Scientist: The target is a bacterial protein with an RNase H type-1 domain. Where is the site?

Colleague: It spans loops, helices and strand edges, mixing asparagines with exposed leucines, tyrosines and prolines.

Scientist: The target sequence is: MNFIIYTDGASRGNPGQSACGIVIQSPDGVIWVQDGKYLGITTNNVAEYHAVLWACQRLISDFTKHLPTSVEFRLDSLLLASQLSGKYKVKNANLQVLHQQIKELEKNLGQVTYNYTPRANNFLADKMANMVLDKQLSA

The starting minibinder, two helices joined by a loop, is: DERRRALRRELRRLWRIYQYYDRRLFRSMRRRGGEGYDAEEKRLLAILDALDARQYRIFAELQA

Backbone model:
């Protein structure tokens, strides 16, 4: 199967209360997964990387009968998209751990690409992350 | 206490500075469109890494 995945990390402070959001869809626009996850206290970039990691985990767990043929990640961080594409090295130690975990999971996902997308095009993943933060912080 | 409030204020200040340099890095990468970092981008990343490290140290003190 071919997937387009939108990911977003949200943080209230840096470090601060954080969450990630993911949208896993087919190229024709059918949404298979639309979800958010509370991450606890972390930084904005760590939350962004966690969103990608979590999406990889969901692909492996939720689509076990039909391995991905291709996966296109869309991120609203050009730096992280460039790092995950292998164009730019990851020097930050906290991000290196997550980057390595993502690269290990990629081995199960067929052809994987990472592209920058403007924030306006990432609204649903952003909404999922912020809904989780709002619920967590209001409780 | 006053020390914890000061540390939280410093984290907010560092975050604003971080966002400033992050926007500059974004503009440089988008304009150039190449692979790897040029000299300006390496300098901006070094600044961002130093800011990140300082924020983590302050956060660790707040957790103590």
């Amino acid at each position: 199967m071919n997937f387009i995945i939108y990911t977003d990390g949200a943080s209230r402070g840096n470090p601060g209360q954080s969450a990630c959001g993911i949208v896993i869809q087919s190229p024709d626009g059918v949404i298979w997964v639309q979800d958010g996850k509370y991450l606890g206290i972390t930084t904005n970039n760590v939350a962004e990387y966690h969103a990608v990691l979590w999406a990889c985990q969901r692909l492996i767990s939720d689509f076990t009968k039909h391995l991905p043929t291709s996966v296109e990640f869309r991120l609203d961080s050009l730096l992280l998209a460039s790092q995950l594409s292998g164009k730019y090295k990851v020097k930050n130690a906290n991000l290196q751990v997550l980057h390595q975990q993502i690269k290990e999971l990629e081995k199960n996902l067929g052809q994987v690409t990472y592209n920058y997308t403007p924030r306006a095009n990432n609204f649903l993943a952003d909404k999922m992350a912020n809904m989780v933060l709002d619920k967590q912080l209001s409780a | 206490d006053e020390r914890r409030r000061a540390l939280r204020r410093e984290l907010r200040r560092l975050w604003r500075i971080y966002q400033y340099y992050d926007r500059r890095l974004f503009r440089s990468m988008r304009r150039r469109g190449g692979e790897g970092y040029d000299a300006e981008e390496k300098r901006l990343l070094a600044i961002l890494d130093a800011l990140d490290a300082r924020q983590y140290r302050i956060f660790a003190e707040l957790q103590a």

Colleague: All structures and outcomes here are computed, with nothing measured at the bench. Swaps are always in the binder, and the residues they touch are the target's.

Scientist: The first round swaps D to E at position 22, in helix 1, where the aspartate has no steady contact. Is that positive, negative or neutral for affinity?

Colleague: Negative, by prediction, so D22 stays. The variant has no reliable pose, and the contacts don't explain why.

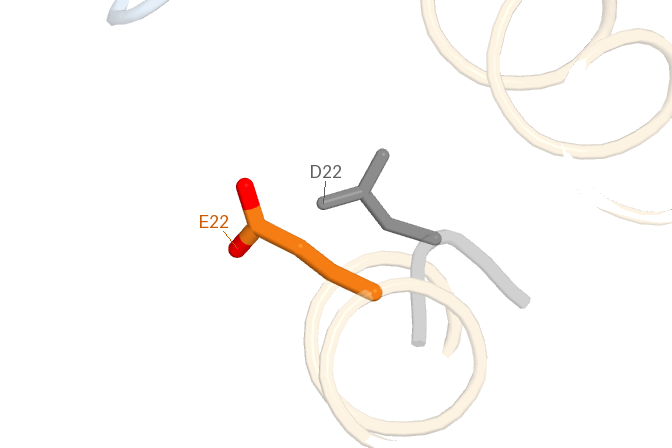
D to E at position 22, with no target residue near enough to draw; close-ups show old side chains gray, new ones orange and target residues blue. Each close-up shows one of several predicted models, with close polar atoms joined by dashes; the description keeps to bonds found in a majority of the models.

Scientist: Next, in helix 1, come L to G at position 11 and F to W at position 26. L11 touches P15, and F26 touches L78 and Y116. Could these weaken binding?

Colleague: Unlikely; predicted binding is far stronger, and both are kept. G11 only grazes N14, W26 keeps the same partners, and binder L48 and I58 gain L79 and P15. The larger ring may cover its patch better, though this round can't separate the swaps.

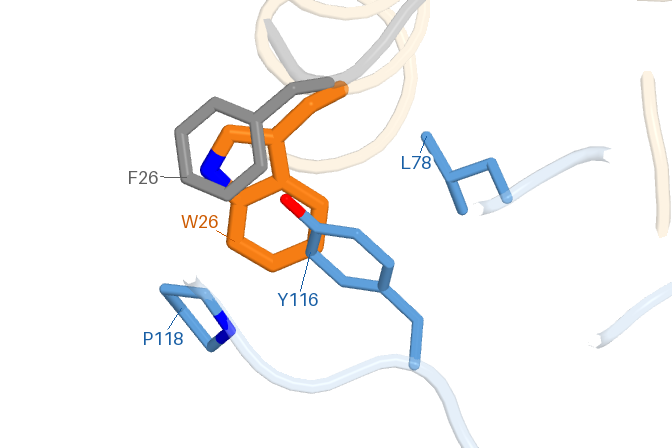
F to W at position 26 beside target L78, Y116 and P118, with the old binder laid onto the new pose.

Scientist: In helix 2, D52 hydrogen-bonds to N45 and N92. Is D to M at position 52 an improvement?

Colleague: No, a large predicted regression, without a dependable pose. Methionine probably can't replace the carboxylate's bonds to those amides.

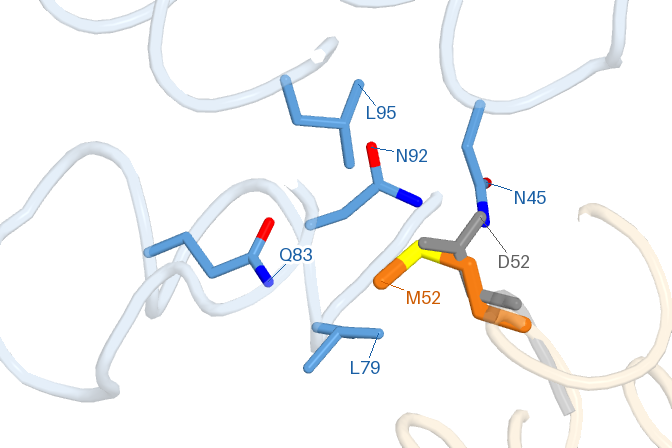
D to M at position 52 near target N45, L79 and N92.

Scientist: W26 rests against L78 and Y116. What would you expect from W to F at position 26 alone?

Colleague: Much weaker binding. Phenylalanine reaches the same residues, so tryptophan's broader surface probably matters. W26 stays.

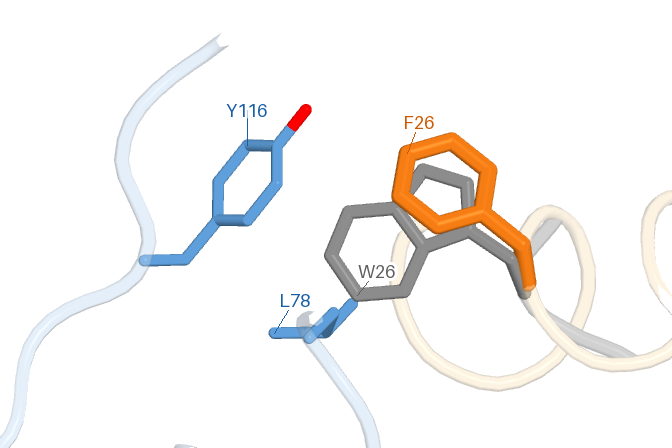
W to F at position 26 beside target L78 and Y116, with the old binder laid onto the new pose.

Scientist: Y56, in helix 2, lies against V46 and N94. How does Y to T at position 56 compare with the best design so far?

Colleague: It outperforms it in predicted affinity and takes over. T56 hydrogen-bonds to N92, and binder L62 gains P15. A small polar side chain may let the helix settle better.

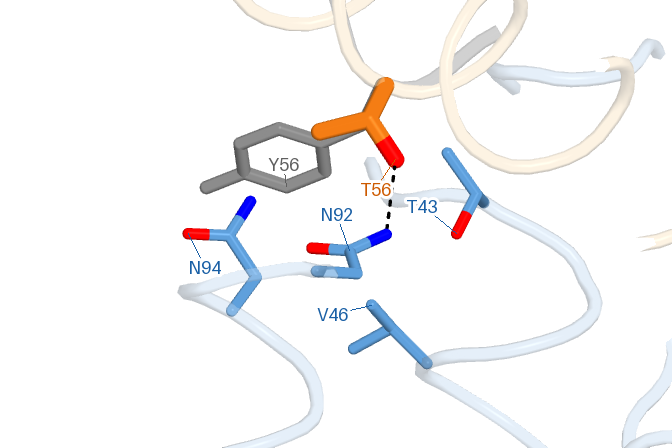
Y to T at position 56 near target V46, N92 and N94.

Scientist: How do W to Y at position 15 and D to F at position 52 change affinity? W15, in helix 1, covers N14 and N44, while D52 bonds to N45 and N92.

Colleague: They likely lower it sharply, leaving the pose uncertain. Losing the aspartate again could suffice, so Y15 can't be judged.

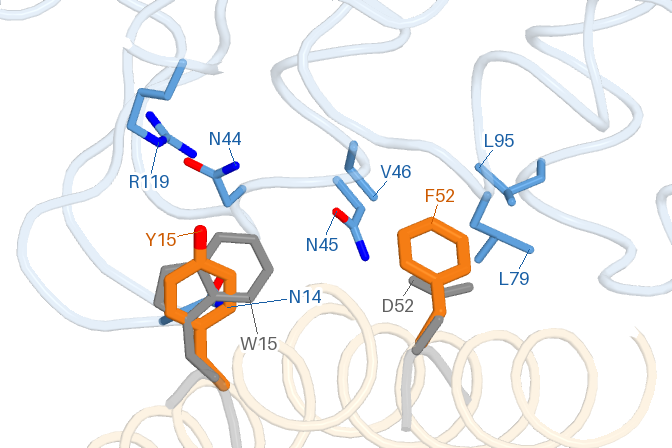
W to Y at position 15 and D to F at position 52 near target N14, N44 and N45.

Scientist: Rate R to H at position 12, D to I at position 49 and I to K at position 58. The old residues touch G13, Y88 and P15, respectively.

Colleague: Strongly negative, most likely, with no trustworthy pose. Putting a charge against P15 or removing one near Y88 might hurt, but neither is isolated.

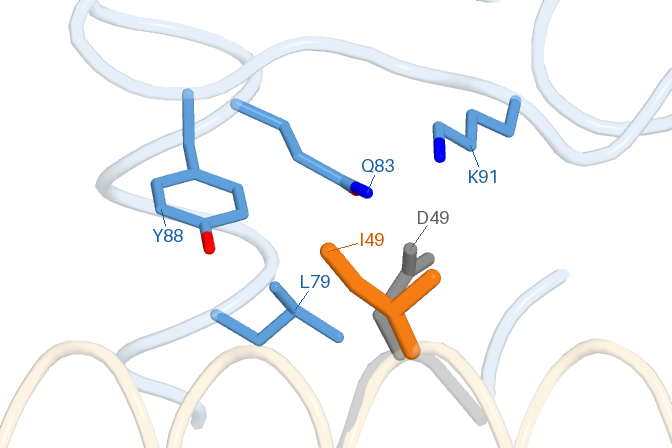
D to I at position 49 near target Y88 and K91.

Scientist: Now take Y to F at position 37, L to G at position 45 and F to Y at position 59. Loop residue Y37 touches S82 and K87, L45 touches L79 and Y88, and F59 touches P15, I41, T42 and T43. Could these weaken binding?

Colleague: Yes, severely by prediction, and no clear pose emerges. Glycine removes a nonpolar side chain and can loosen helix 2, though the other swaps may contribute.

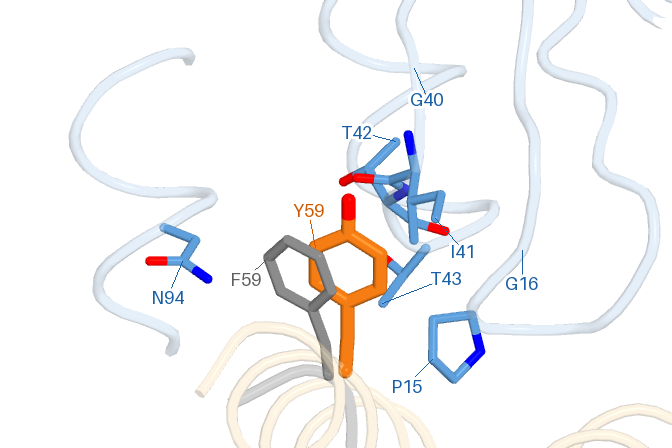
F to Y at position 59 near target P15, I41, T42 and T43, with the variant laid onto the earlier pose.

Scientist: Are W to R at position 15, Y to K at position 18 and Q to H at position 19 an improvement? In helix 1, W15 covers N14 and N44, Y18 bonds to S77, and Q19 brushes R119.

Colleague: No, a large modelled regression. R15 bonds to the S11 backbone but nears the likewise positive R119. K18 bonds to N44 and N45, H19 still brushes R119, and binder D22 loses a bond to the L78 backbone. Repulsion and lost aromatic surface may outweigh the new bonds.

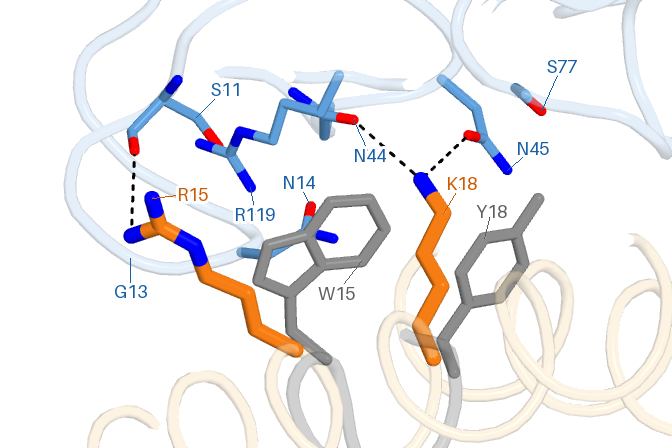
W to R at position 15 and Y to K at position 18 near target S11, N44, N45 and R119.

Scientist: L48, in helix 2, leans on L79. What should L to Q at position 48 do?

Colleague: Probably weaken binding. Q48 still meets L79, and binder A46 gains a backbone bond to Y88, but an amide presumably suits a leucine neighbor less well.

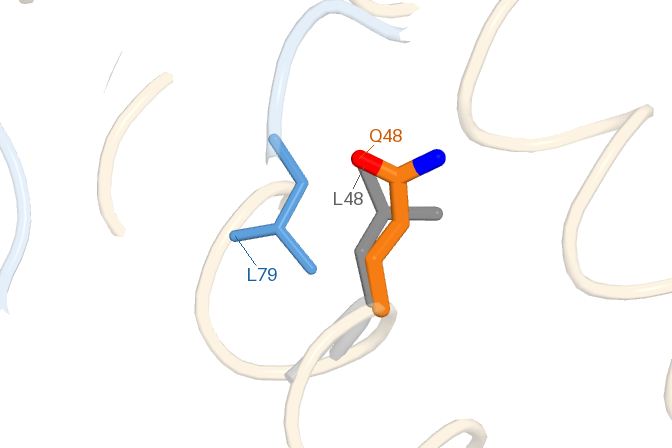
L to Q at position 48 beside target L79.

Scientist: Consider R to N at position 12, D to E at position 49 and Q to E at position 55. The old residues touch G13, Y88 and N14, respectively. How does this variant compare?

Colleague: It is predicted to beat the best design so far, so all three stay. N12 bonds to the N14 backbone, E55 bonds to N14, and E49 bonds to Y88 while touching K91. Binder Y18 loses its S77 bond. The added hydrogen bonds plausibly help, though no single swap earns the credit.

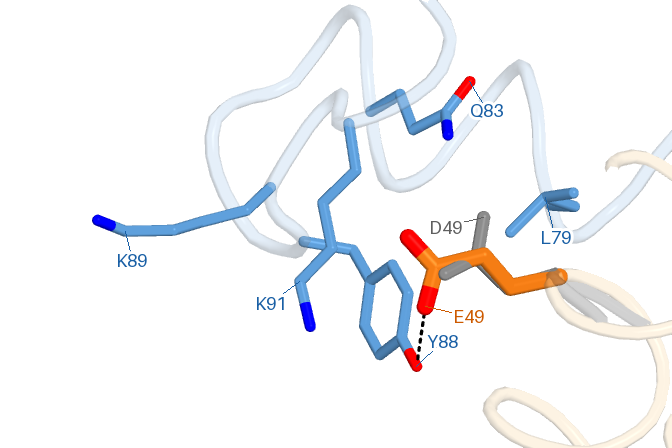
D to E at position 49 near target Y88 and K91.

Scientist: How do N to R at position 12, L to A at position 25 and Y to L at position 37 change affinity? N12 bonds to the N14 backbone, L25 touches L78, and Y37 touches S82 and K87.

Colleague: They probably lower it. R12 only skims G13 and N14, A25 hardly reaches L78, and L37 keeps just K87. Binder L45 gains L78, while T56 loses packing against N92. Thinner contact at all three swapped positions may add up.

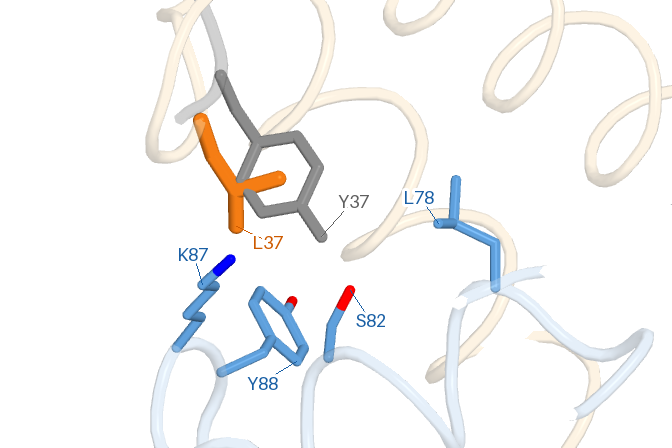
Y to L at position 37 near target S82 and K87.

Scientist: M29, in helix 1, sits against L78. Rate M to S at position 29.

Colleague: Strongly negative, most likely. Serine makes no lasting contact, and is presumably too short and polar to cover that leucine.

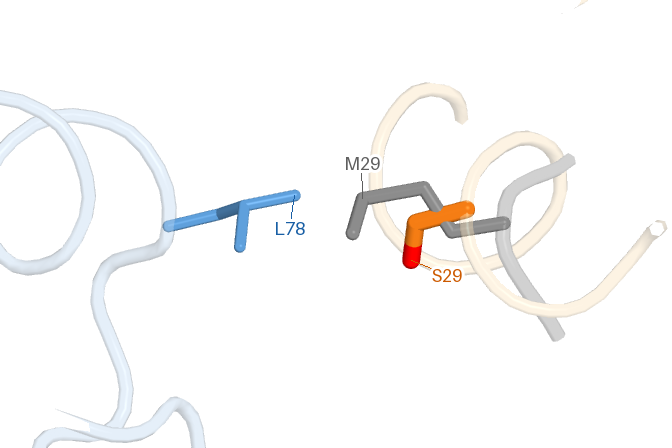
M to S at position 29 beside target L78.

Scientist: D22 now hydrogen-bonds to the L78 backbone. Could D to E at position 22 weaken binding here?

Colleague: Unlikely; it should strengthen it, and it is kept. E22 holds the bond and also packs against L78, although binder L48 and T56 lose packing against L79 and N92. Unlike in the first round, this position is already engaged, which may make the extra length useful.

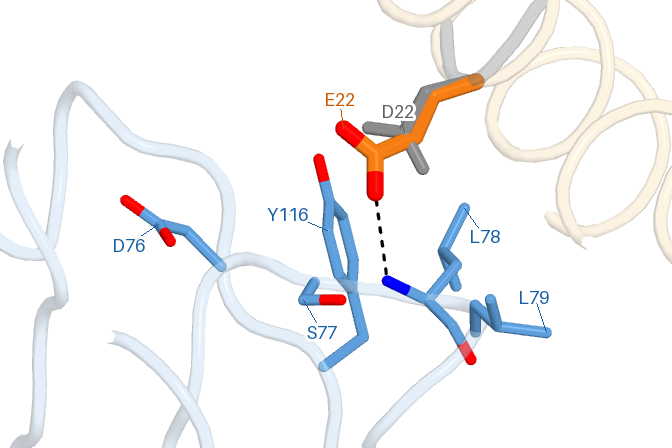
D to E at position 22 near target S77, L78 and L79.

Scientist: With E22 bonding to and touching L78, is E to K at position 22 an improvement?

Colleague: No, a predicted regression. K22 still touches L78 but bonds to the D76 backbone instead. Lysine can't accept a hydrogen bond, as the L78 backbone probably requires.

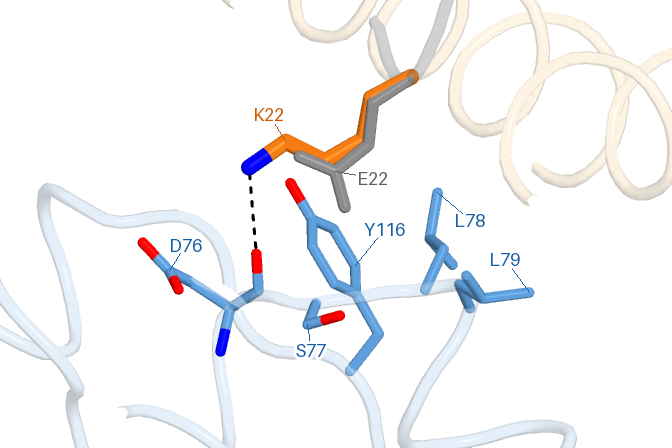
E to K at position 22 near target D76 and L78.

Scientist: What do you expect from E to K at position 35 and F to L at position 59? E35, in the loop, has no steady contact, while F59 touches P15, I41, T42 and T43.

Colleague: Probably little change in binding, so neither is adopted. K35 stays unengaged and L59 keeps all four partners, suggesting a ring isn't essential. Binder Y37 and E49 gain bonds to S82 and the K91 backbone, without evident benefit.

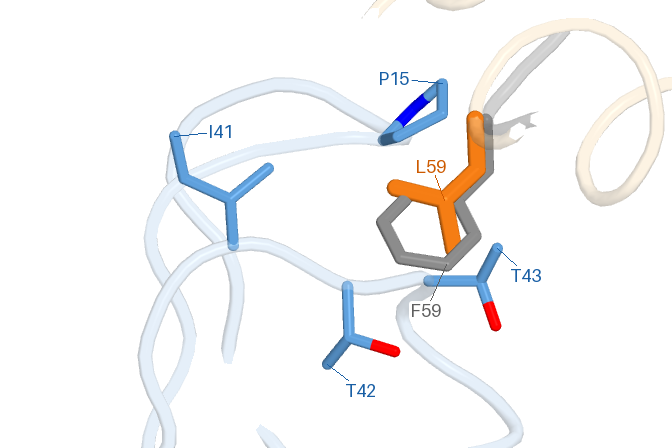
F to L at position 59 beside target P15, I41, T42 and T43.

Scientist: Which design is best overall?

Colleague: The one carrying G11, N12, E22, W26, E49, E55 and T56. It has a confidently modelled interface and far stronger predicted binding than the start.

Its sequence is: DERRRALRREGNRLWRIYQYYERRLWRSMRRRGGEGYDAEEKRLLAILEALDARETRIFAELQA

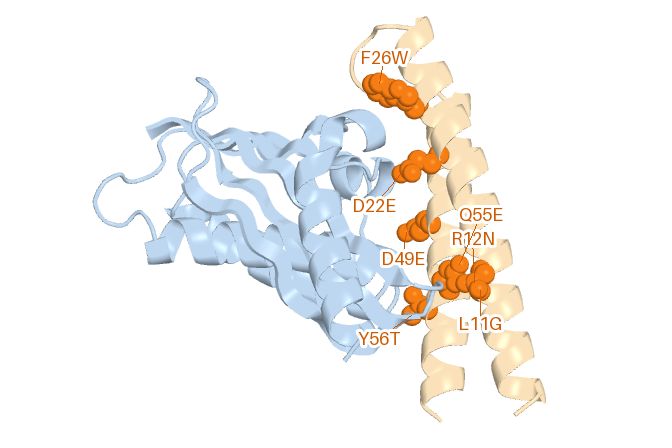
The final complex, with the target pale blue, the binder pale orange and side chains that differ from the start as orange spheres.

Scientist: What does this target want from a binder?

Colleague: The predictions favor nonpolar cover around target L78 and Y116, especially from binder W26 and M29, with E22 bonding to the L78 backbone once the pose allows. Near target N45 and N92, they favor aspartate at binder position 52 and a small polar threonine at 56. Binder N12, E49 and E55 are favored as a group, bonding to target N14 and Y88. Binder W15, L45 and a bulky nonpolar residue at 59 fill out the interface, on less isolated evidence.

They disfavor smaller side chains at binder positions 26 and 29, nonpolar ones at 52, glutamine at 48, lysine at 22 and, tentatively, positive charge near target R119.